# Designing a minibinder against a sigma-70 family factor

The target is a sigma-70 family RNA polymerase sigma factor from a Deltaproteobacteria bacterium.

Target sequence: MRRERIVLDKTLRSLRKGRRDPAFREALEELHATCYRYLLQQLLPRLDQEAQVVVGEFFLDFLRRKRYLEIPREEEAARRWFFKEVAHFVLDRLRICAS

Starting binder: SIAEEALDRIKEIIDENPDDPDKIVEKLKDLIDEIEEEEFDDEEFQEILALIVKHLLEVAGKKGMRFIRRVLRRRARRLLRRA

Folding the sequences together gives this model.
């Protein structure tokens, strides 16, 4: 728990610095793994194929819109921003399906 | 409890807008903003987000699942073409 938070904080800090940061690619892979775990364990439990689709689409949008530049500087705010953005993305997908 | 209040609010938002998914999602996002301002720890915040998503997923039902599965089939077809 505490170690996972420390890793996430370093990950978000590296991503906020942008593509020029030498740790950017590794941080992106780590955040992808974190996002997939969150989706599978909490947001979309037992929906492995669906979680794989959602994580893929989330990170395509994340890179395309350069969302990593929007990560707050303060660590707690950055973590809350990330989980909120994942939840928003899922809600937006479900909205499309319900209409 | 705060979790019970959030659940009641989620159900209310869905029940008040039975045929308006755009409004449901808008109000659920507003609820997330309200919850973000509360003194929840990270784990509590993540669990409340999951509760919100869970209830919308239940309302979306089979339509939500068909959309996700359809996207998966589209990705599989792309990979086969590249092979």
């Amino acid at each position: 728990m505490r170690r996972e938070r420390i890793v996430l904080d370093k990950t978000l800090r590296s991503l906020r610095k942008g593509r020029r940061d030498p740790a950017f690619r590794e941080a992106l892979e780590e955040l992808h793994a974190t996002c997939y775990r969150y989706l599978l364990q909490q947001l979309l439990p037992r929906l492995d194929q669906e979680a794989q689709v959602v994580v893929g689409e989330f990170f395509l949008d994340f890179l395309r819109r350069k969302r990593y530049l929007e990560i707050p500087r303060e660590e707690e705010a950055a973590r809350r921003w990330f989980f909120k953005e994942v939840a928003h993305f899922v809600l937006d997908r479900l909205r499309i399906c319900a209409s | 409890s705060i979790a019970e209040e959030a659940l009641d609010r989620i159900k209310e938002i869905i029940d008040e807008n039975p045929d308006d998914p755009d409004k449901i999602v808008e109000k659920l996002k507003d609820l997330i903003d309200e919850i973000e301002e509360e003194e929840f720890d990270d784990e509590e915040f993540q669990e409340i987000l999951a509760l919100i998503v869970k209830h919308l997923l239940e309302v979306a039902g089979k339509k939500g699942m068909r959309f996700i599965r359809r996207v998966l089939r589209r990705r599989a077809r792309r990979l086969l073409r590249r092979a």

All the structures and binding effects here are computed predictions, not measurements.

1. The binder's loop residue F40 makes a backbone hydrogen bond to target R80. Does F40I improve or worsen binding? It improves predicted binding greatly and becomes the current lead. Isoleucine keeps the same bond, and the binder even sheds contacts with target L91 and Y38, so the contacts don't explain the gain.

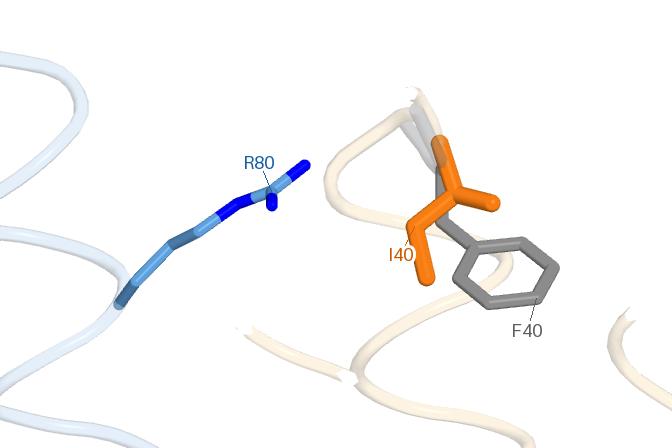
F40I beside target R80, with the old side chain gray, the new one orange and the target's residues blue. In every panel, a dashed line is a polar contact in that particular model; the discussion ignores those that don't recur across predictions.

2. In binder helix 3, L57 rests against target L94. Which binds more strongly, L57V or the current lead? The lead is predicted to. Valine still reaches L94, but binder P21 and L72 lose touch with target S99 and V53, respectively. The shorter side chain may fill this hydrophobic spot less well.

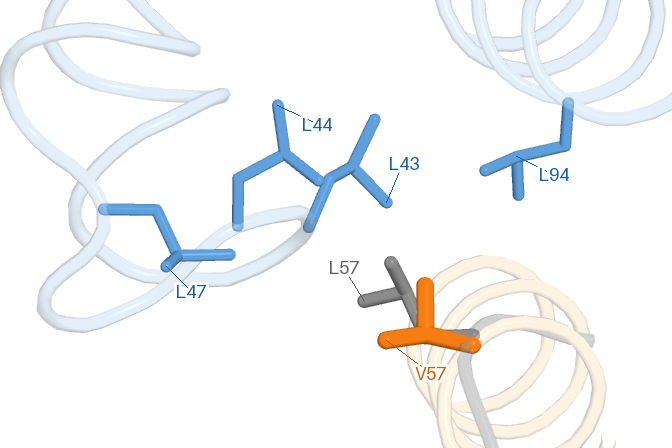
L57V with target L43, L44, L47 and L94.

3. Binder D42, early in helix 3, forms salt bridges with target R79 and R80, close to the target's acidic E76. What does D42E do to the interaction? It loosens it, in the prediction. Glutamate lies against target R79 and F83 but bridges only to R79, suggesting that the shorter aspartate sits better between the arginines.

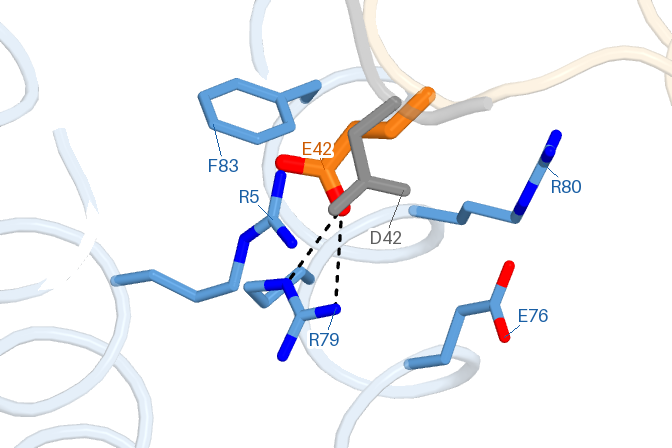
D42E with target E76, R79, R80 and F83.

4. The binder's small A50, in helix 3, touches target Q42. Is binding lower or higher after A50K? Predicted binding is lower. Lysine still meets Q42 without finding a salt bridge, while binder R75 ends up near the like-charged target R93. There may be little room here for a long side chain.

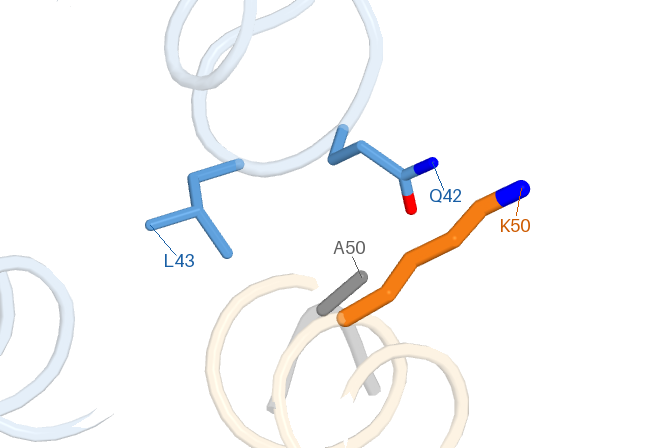
A50K with target Q42 and L43.

5. In binder helix 4, F67 leans on target C97. What would you expect from F67P? Expect stronger binding, and the mutation joins the current lead. Proline has no lasting target contact, but binder F45 now meets target F83, binder Q46 hydrogen-bonds to target Q42, and binder L79 reaches target L60. Proline restricts the backbone, so it may help by changing how helix 4 settles.

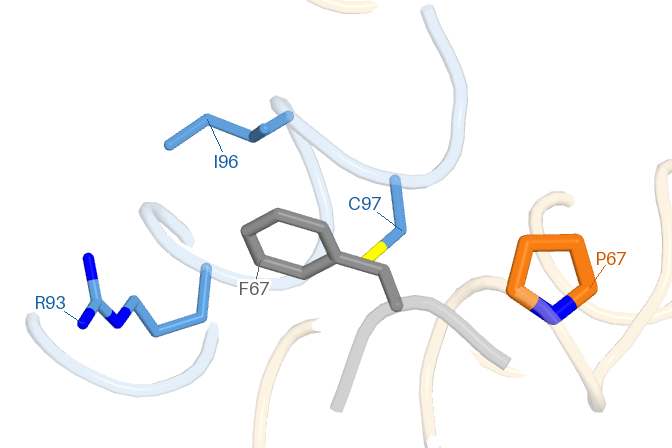
F67P with target R93, I96 and C97.

6. Binder F45, in helix 3, lies against target R80 and F83. Would F45D tighten or loosen the grip? It is predicted to loosen it drastically, and no reliable bound arrangement emerges. An acid might seem a natural partner for arginine, but this site probably needs the ring's broad nonpolar surface.

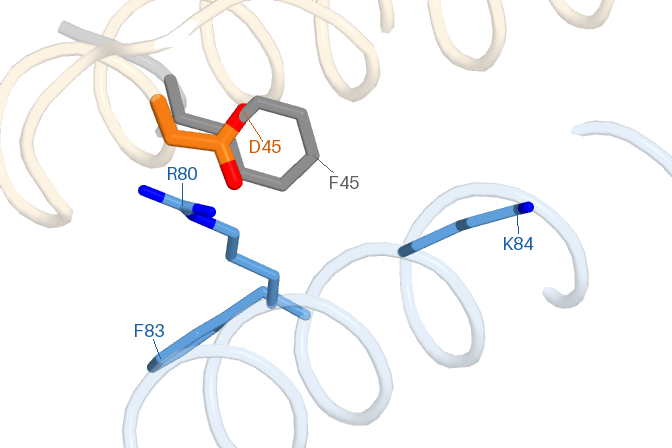
F45D with target R80, F83 and K84.

7. Binder A50 still sits against target Q42. Does A50F improve or worsen binding? It worsens predicted binding sharply. The ring touches Q42, but binder Q46 loses its hydrogen bond to that residue. Positions 46 and 50 are a helical turn apart, so crowding is a plausible cause.

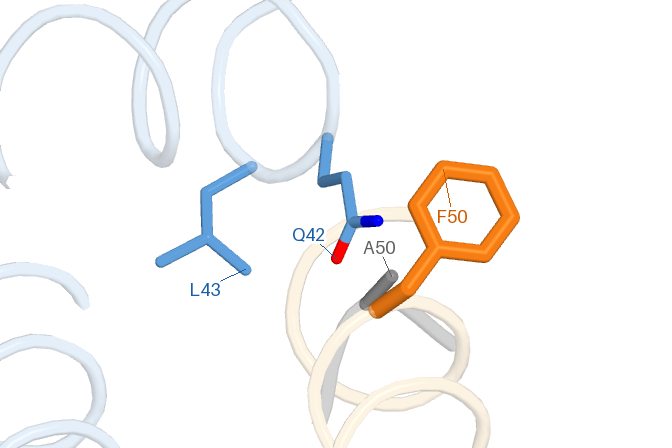
A50F with target Q42 and L43.

8. Binder Q46 hydrogen-bonds to target Q42 and rests on target F83. Which binds more strongly, Q46G or the current lead? The lead, by a wide predicted margin. Glycine only grazes Q42, binder F45 leaves F83, and binder E36 loses its backbone bond to target R80. Removing the side chain probably leaves a gap, and glycine may also destabilize helix 3.

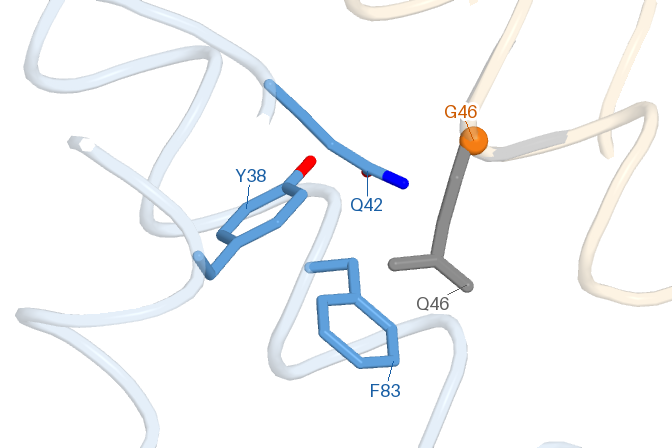
Q46G with target Y38, Q42 and F83.

9. Binder L28, in helix 2, just brushes target L91, while binder K63, in helix 3, has no regular target partner. What does L28I + K63R do to the interaction? It loosens the modelled interaction greatly. I28 presses on L91, and R63 hydrogen-bonds to the backbone of target C97, but the binder shifts and its D22 loses the salt bridge to target R95. That shift may outweigh the gains, though neither mutation can be blamed alone.

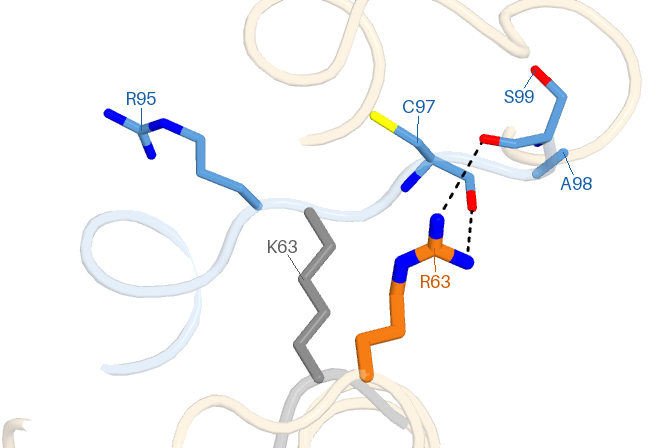
K63R with target R95, C97, A98 and S99, the old binder overlaid on the new pose.

10. In binder helix 2, D22 forms a salt bridge with target R95, and K29 forms one with target D92 while touching target H88. Is binding lower or higher after D22E + K29E? Far lower, as computed. The glutamates still touch R95 and H88, but both bridges vanish. Placing an acid near D92 probably hurts, although the two effects can't be separated.

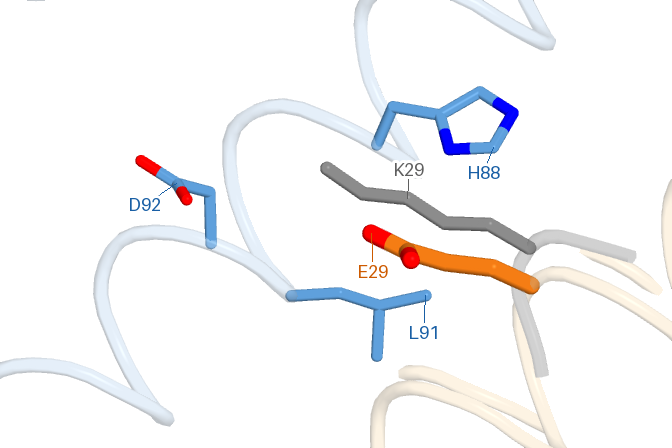
K29E with target H88, L91 and D92.

11. Binder R73, in helix 4, hydrogen-bonds to target Q49. What would you expect from R73E? Expect weaker binding. Glutamate finds no stable partner on the target. Losing the bond likely matters, and the target's neighboring E50 may make this patch unwelcoming to an acid.

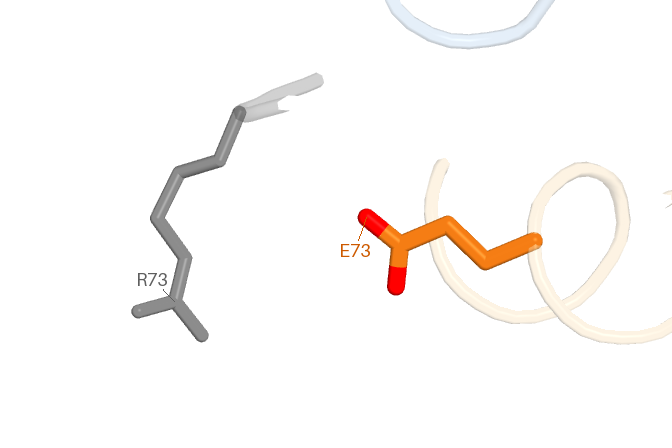
R73E, with the old binder overlaid on the new pose and no target residue near enough to draw.

12. Back at binder A50, beside target Q42, would A50W tighten or loosen the grip? It loosens the predicted grip severely. Tryptophan spreads over target Y38, L39 and Q42, but binder Q46 loses its bond to Q42 and binder F45 parts from target F83. All three larger replacements fare worse than alanine, which points to a tight space.

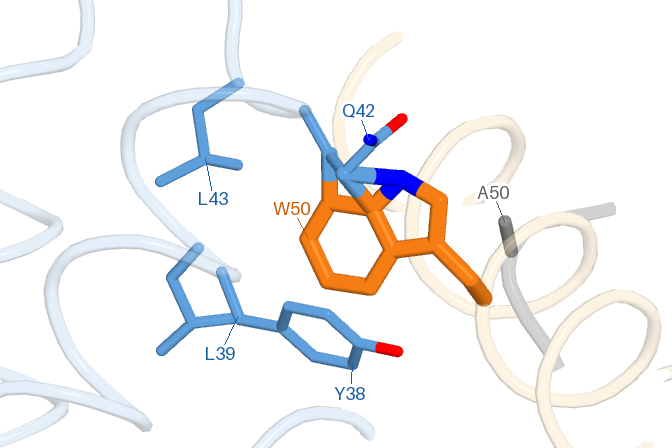
A50W with target Y38, L39, Q42 and L43.

13. Binder D42 pairs with target R79 and R80 despite the like charge of target E76 nearby. Does D42I improve or worsen binding? It worsens it in the model. Isoleucine lies against both arginines and target F83, and the binder shifts position. Nonpolar contact apparently cannot make up for the salt bridges.

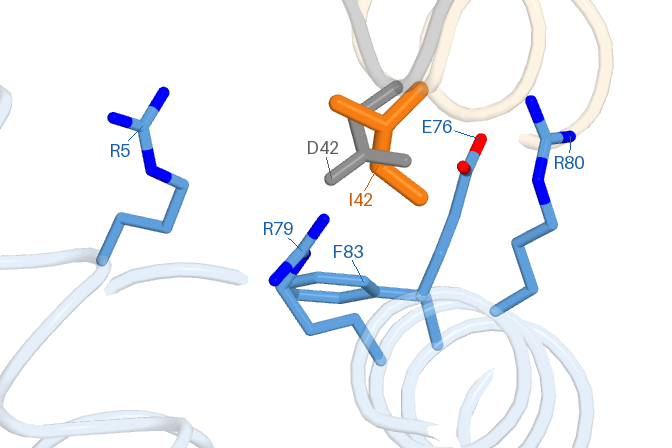
D42I with target E76, R79, R80 and F83.

14. Binder K29 touches target H88 and pairs with target D92. Which binds more strongly, K29H or the current lead? Neither; they are predicted to be about equal, so the lead stays. Histidine hydrogen-bonds to both residues and touches target L91, while binder D42 loses its bridge to target R80. The gains and losses may simply cancel.

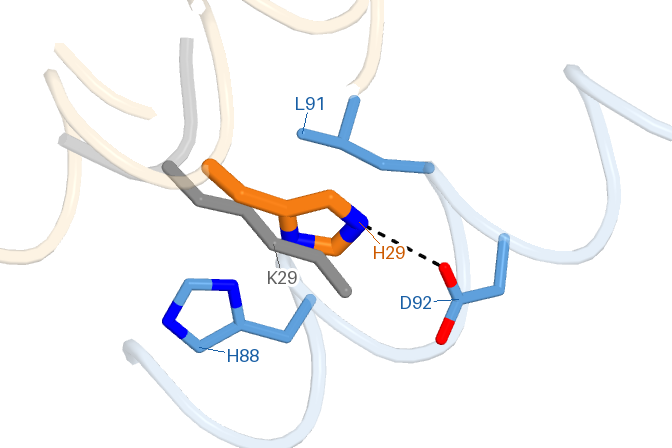
K29H with target H88, L91 and D92.

15. Binder E37, in helix 2, has no consistent target contact, while binder I52, in helix 3, sits on target L91. What does E37D + I52L do to the interaction? It is predicted to loosen it greatly. D37 stays unengaged, and L52 scarcely reaches L91. Poorer packing could be responsible, as could aspartate's weaker preference for helices.

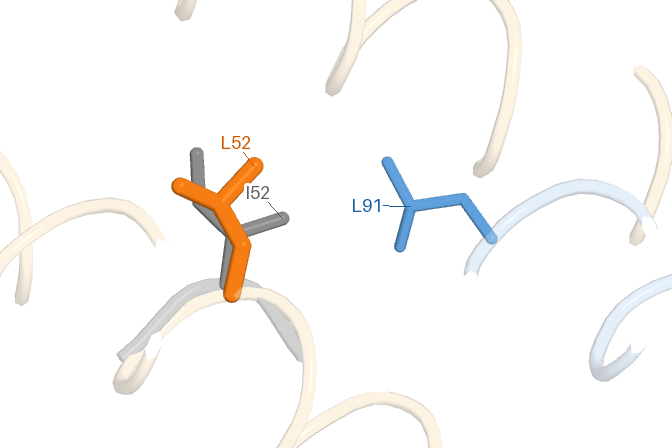
I52L with target L91.

16. Neither G61 nor K63, late in binder helix 3, keeps hold of the target. Is binding lower or higher after G61M + K63R? Predicted binding is higher, and both mutations enter the current lead. R63 hydrogen-bonds to the backbone of target A98 and S99, and binder A60 meets target C97. M61 has no steady partner but may firm up the helix. Since K63R was also in the losing pair of step 9, its value may depend on the accompanying mutation.

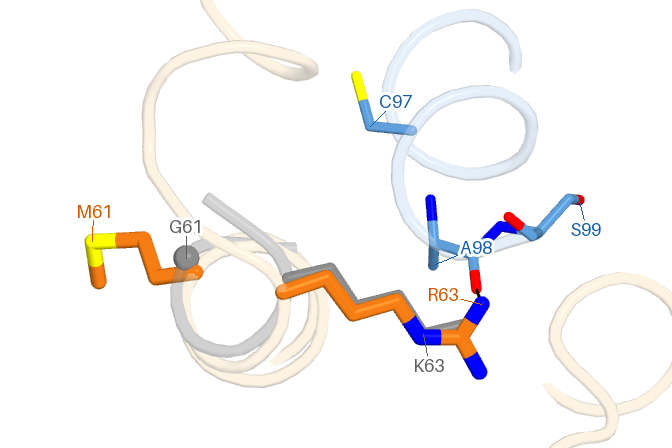
G61M + K63R with target C97, A98 and S99.

17. The binder's loop residue E38 skims target R80, and its R63 bonds to the backbone of target A98 and S99. What would you expect from E38D + R63Y? Expect roughly unchanged binding, so the lead is kept. D38 still skims R80, and Y63 rests on A98 without the hydrogen bonds. New backbone bonds from binder Q46 and L72 to target Y38 and R93 may compensate.

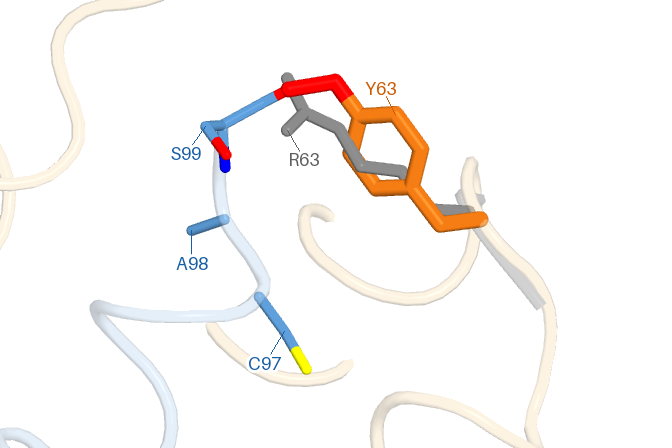
R63Y with target C97, A98 and S99.

The best design overall carries F40I + G61M + K63R + F67P and is predicted to bind far better than the starting binder.

Final binder: SIAEEALDRIKEIIDENPDDPDKIVEKLKDLIDEIEEEEIDDEEFQEILALIVKHLLEVAMKRGMRPIRRVLRRRARRLLRRA

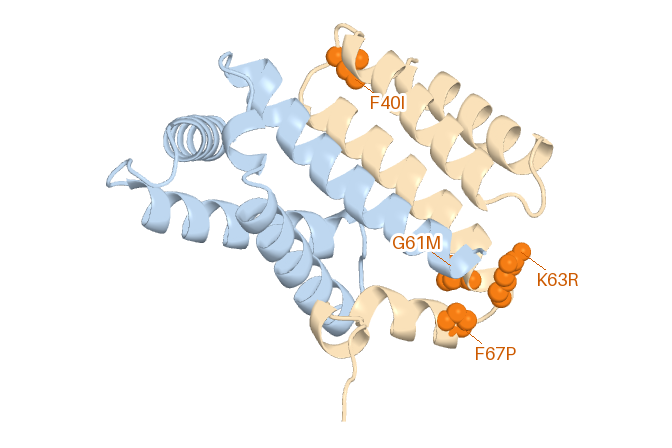
The final complex, with the target pale blue, the binder pale orange and side chains that differ from the start as orange spheres.

The predictions favor a binder with a nonpolar face along helix 3. Its F45 and L49 cover target R80, F83 and A87, while its I52, V53, L56 and L57 cover target L43, L91 and L94. On that binder helix, they prefer a large nonpolar side chain at 45, glutamine over glycine at 46, a small residue at 50 and leucine over valine at 57.

Around this core, they favor matched polar partners: aspartate at binder 42 for target R79 and R80, lysine or histidine at binder 29 for target D92, and arginine over glutamate at binder 73, near target Q49 and E50. Aspartate at binder 22 and arginine at 63 also look well placed, though both positions change only in paired mutations. Isoleucine at binder 40 and proline at 67 improve predicted binding without adding target contacts of their own, perhaps by shaping the binder. The changes to avoid, by these predictions, are bulk at 50, an acid at 45, trimming side chains that lie against the target, and giving up salt bridges for packing alone.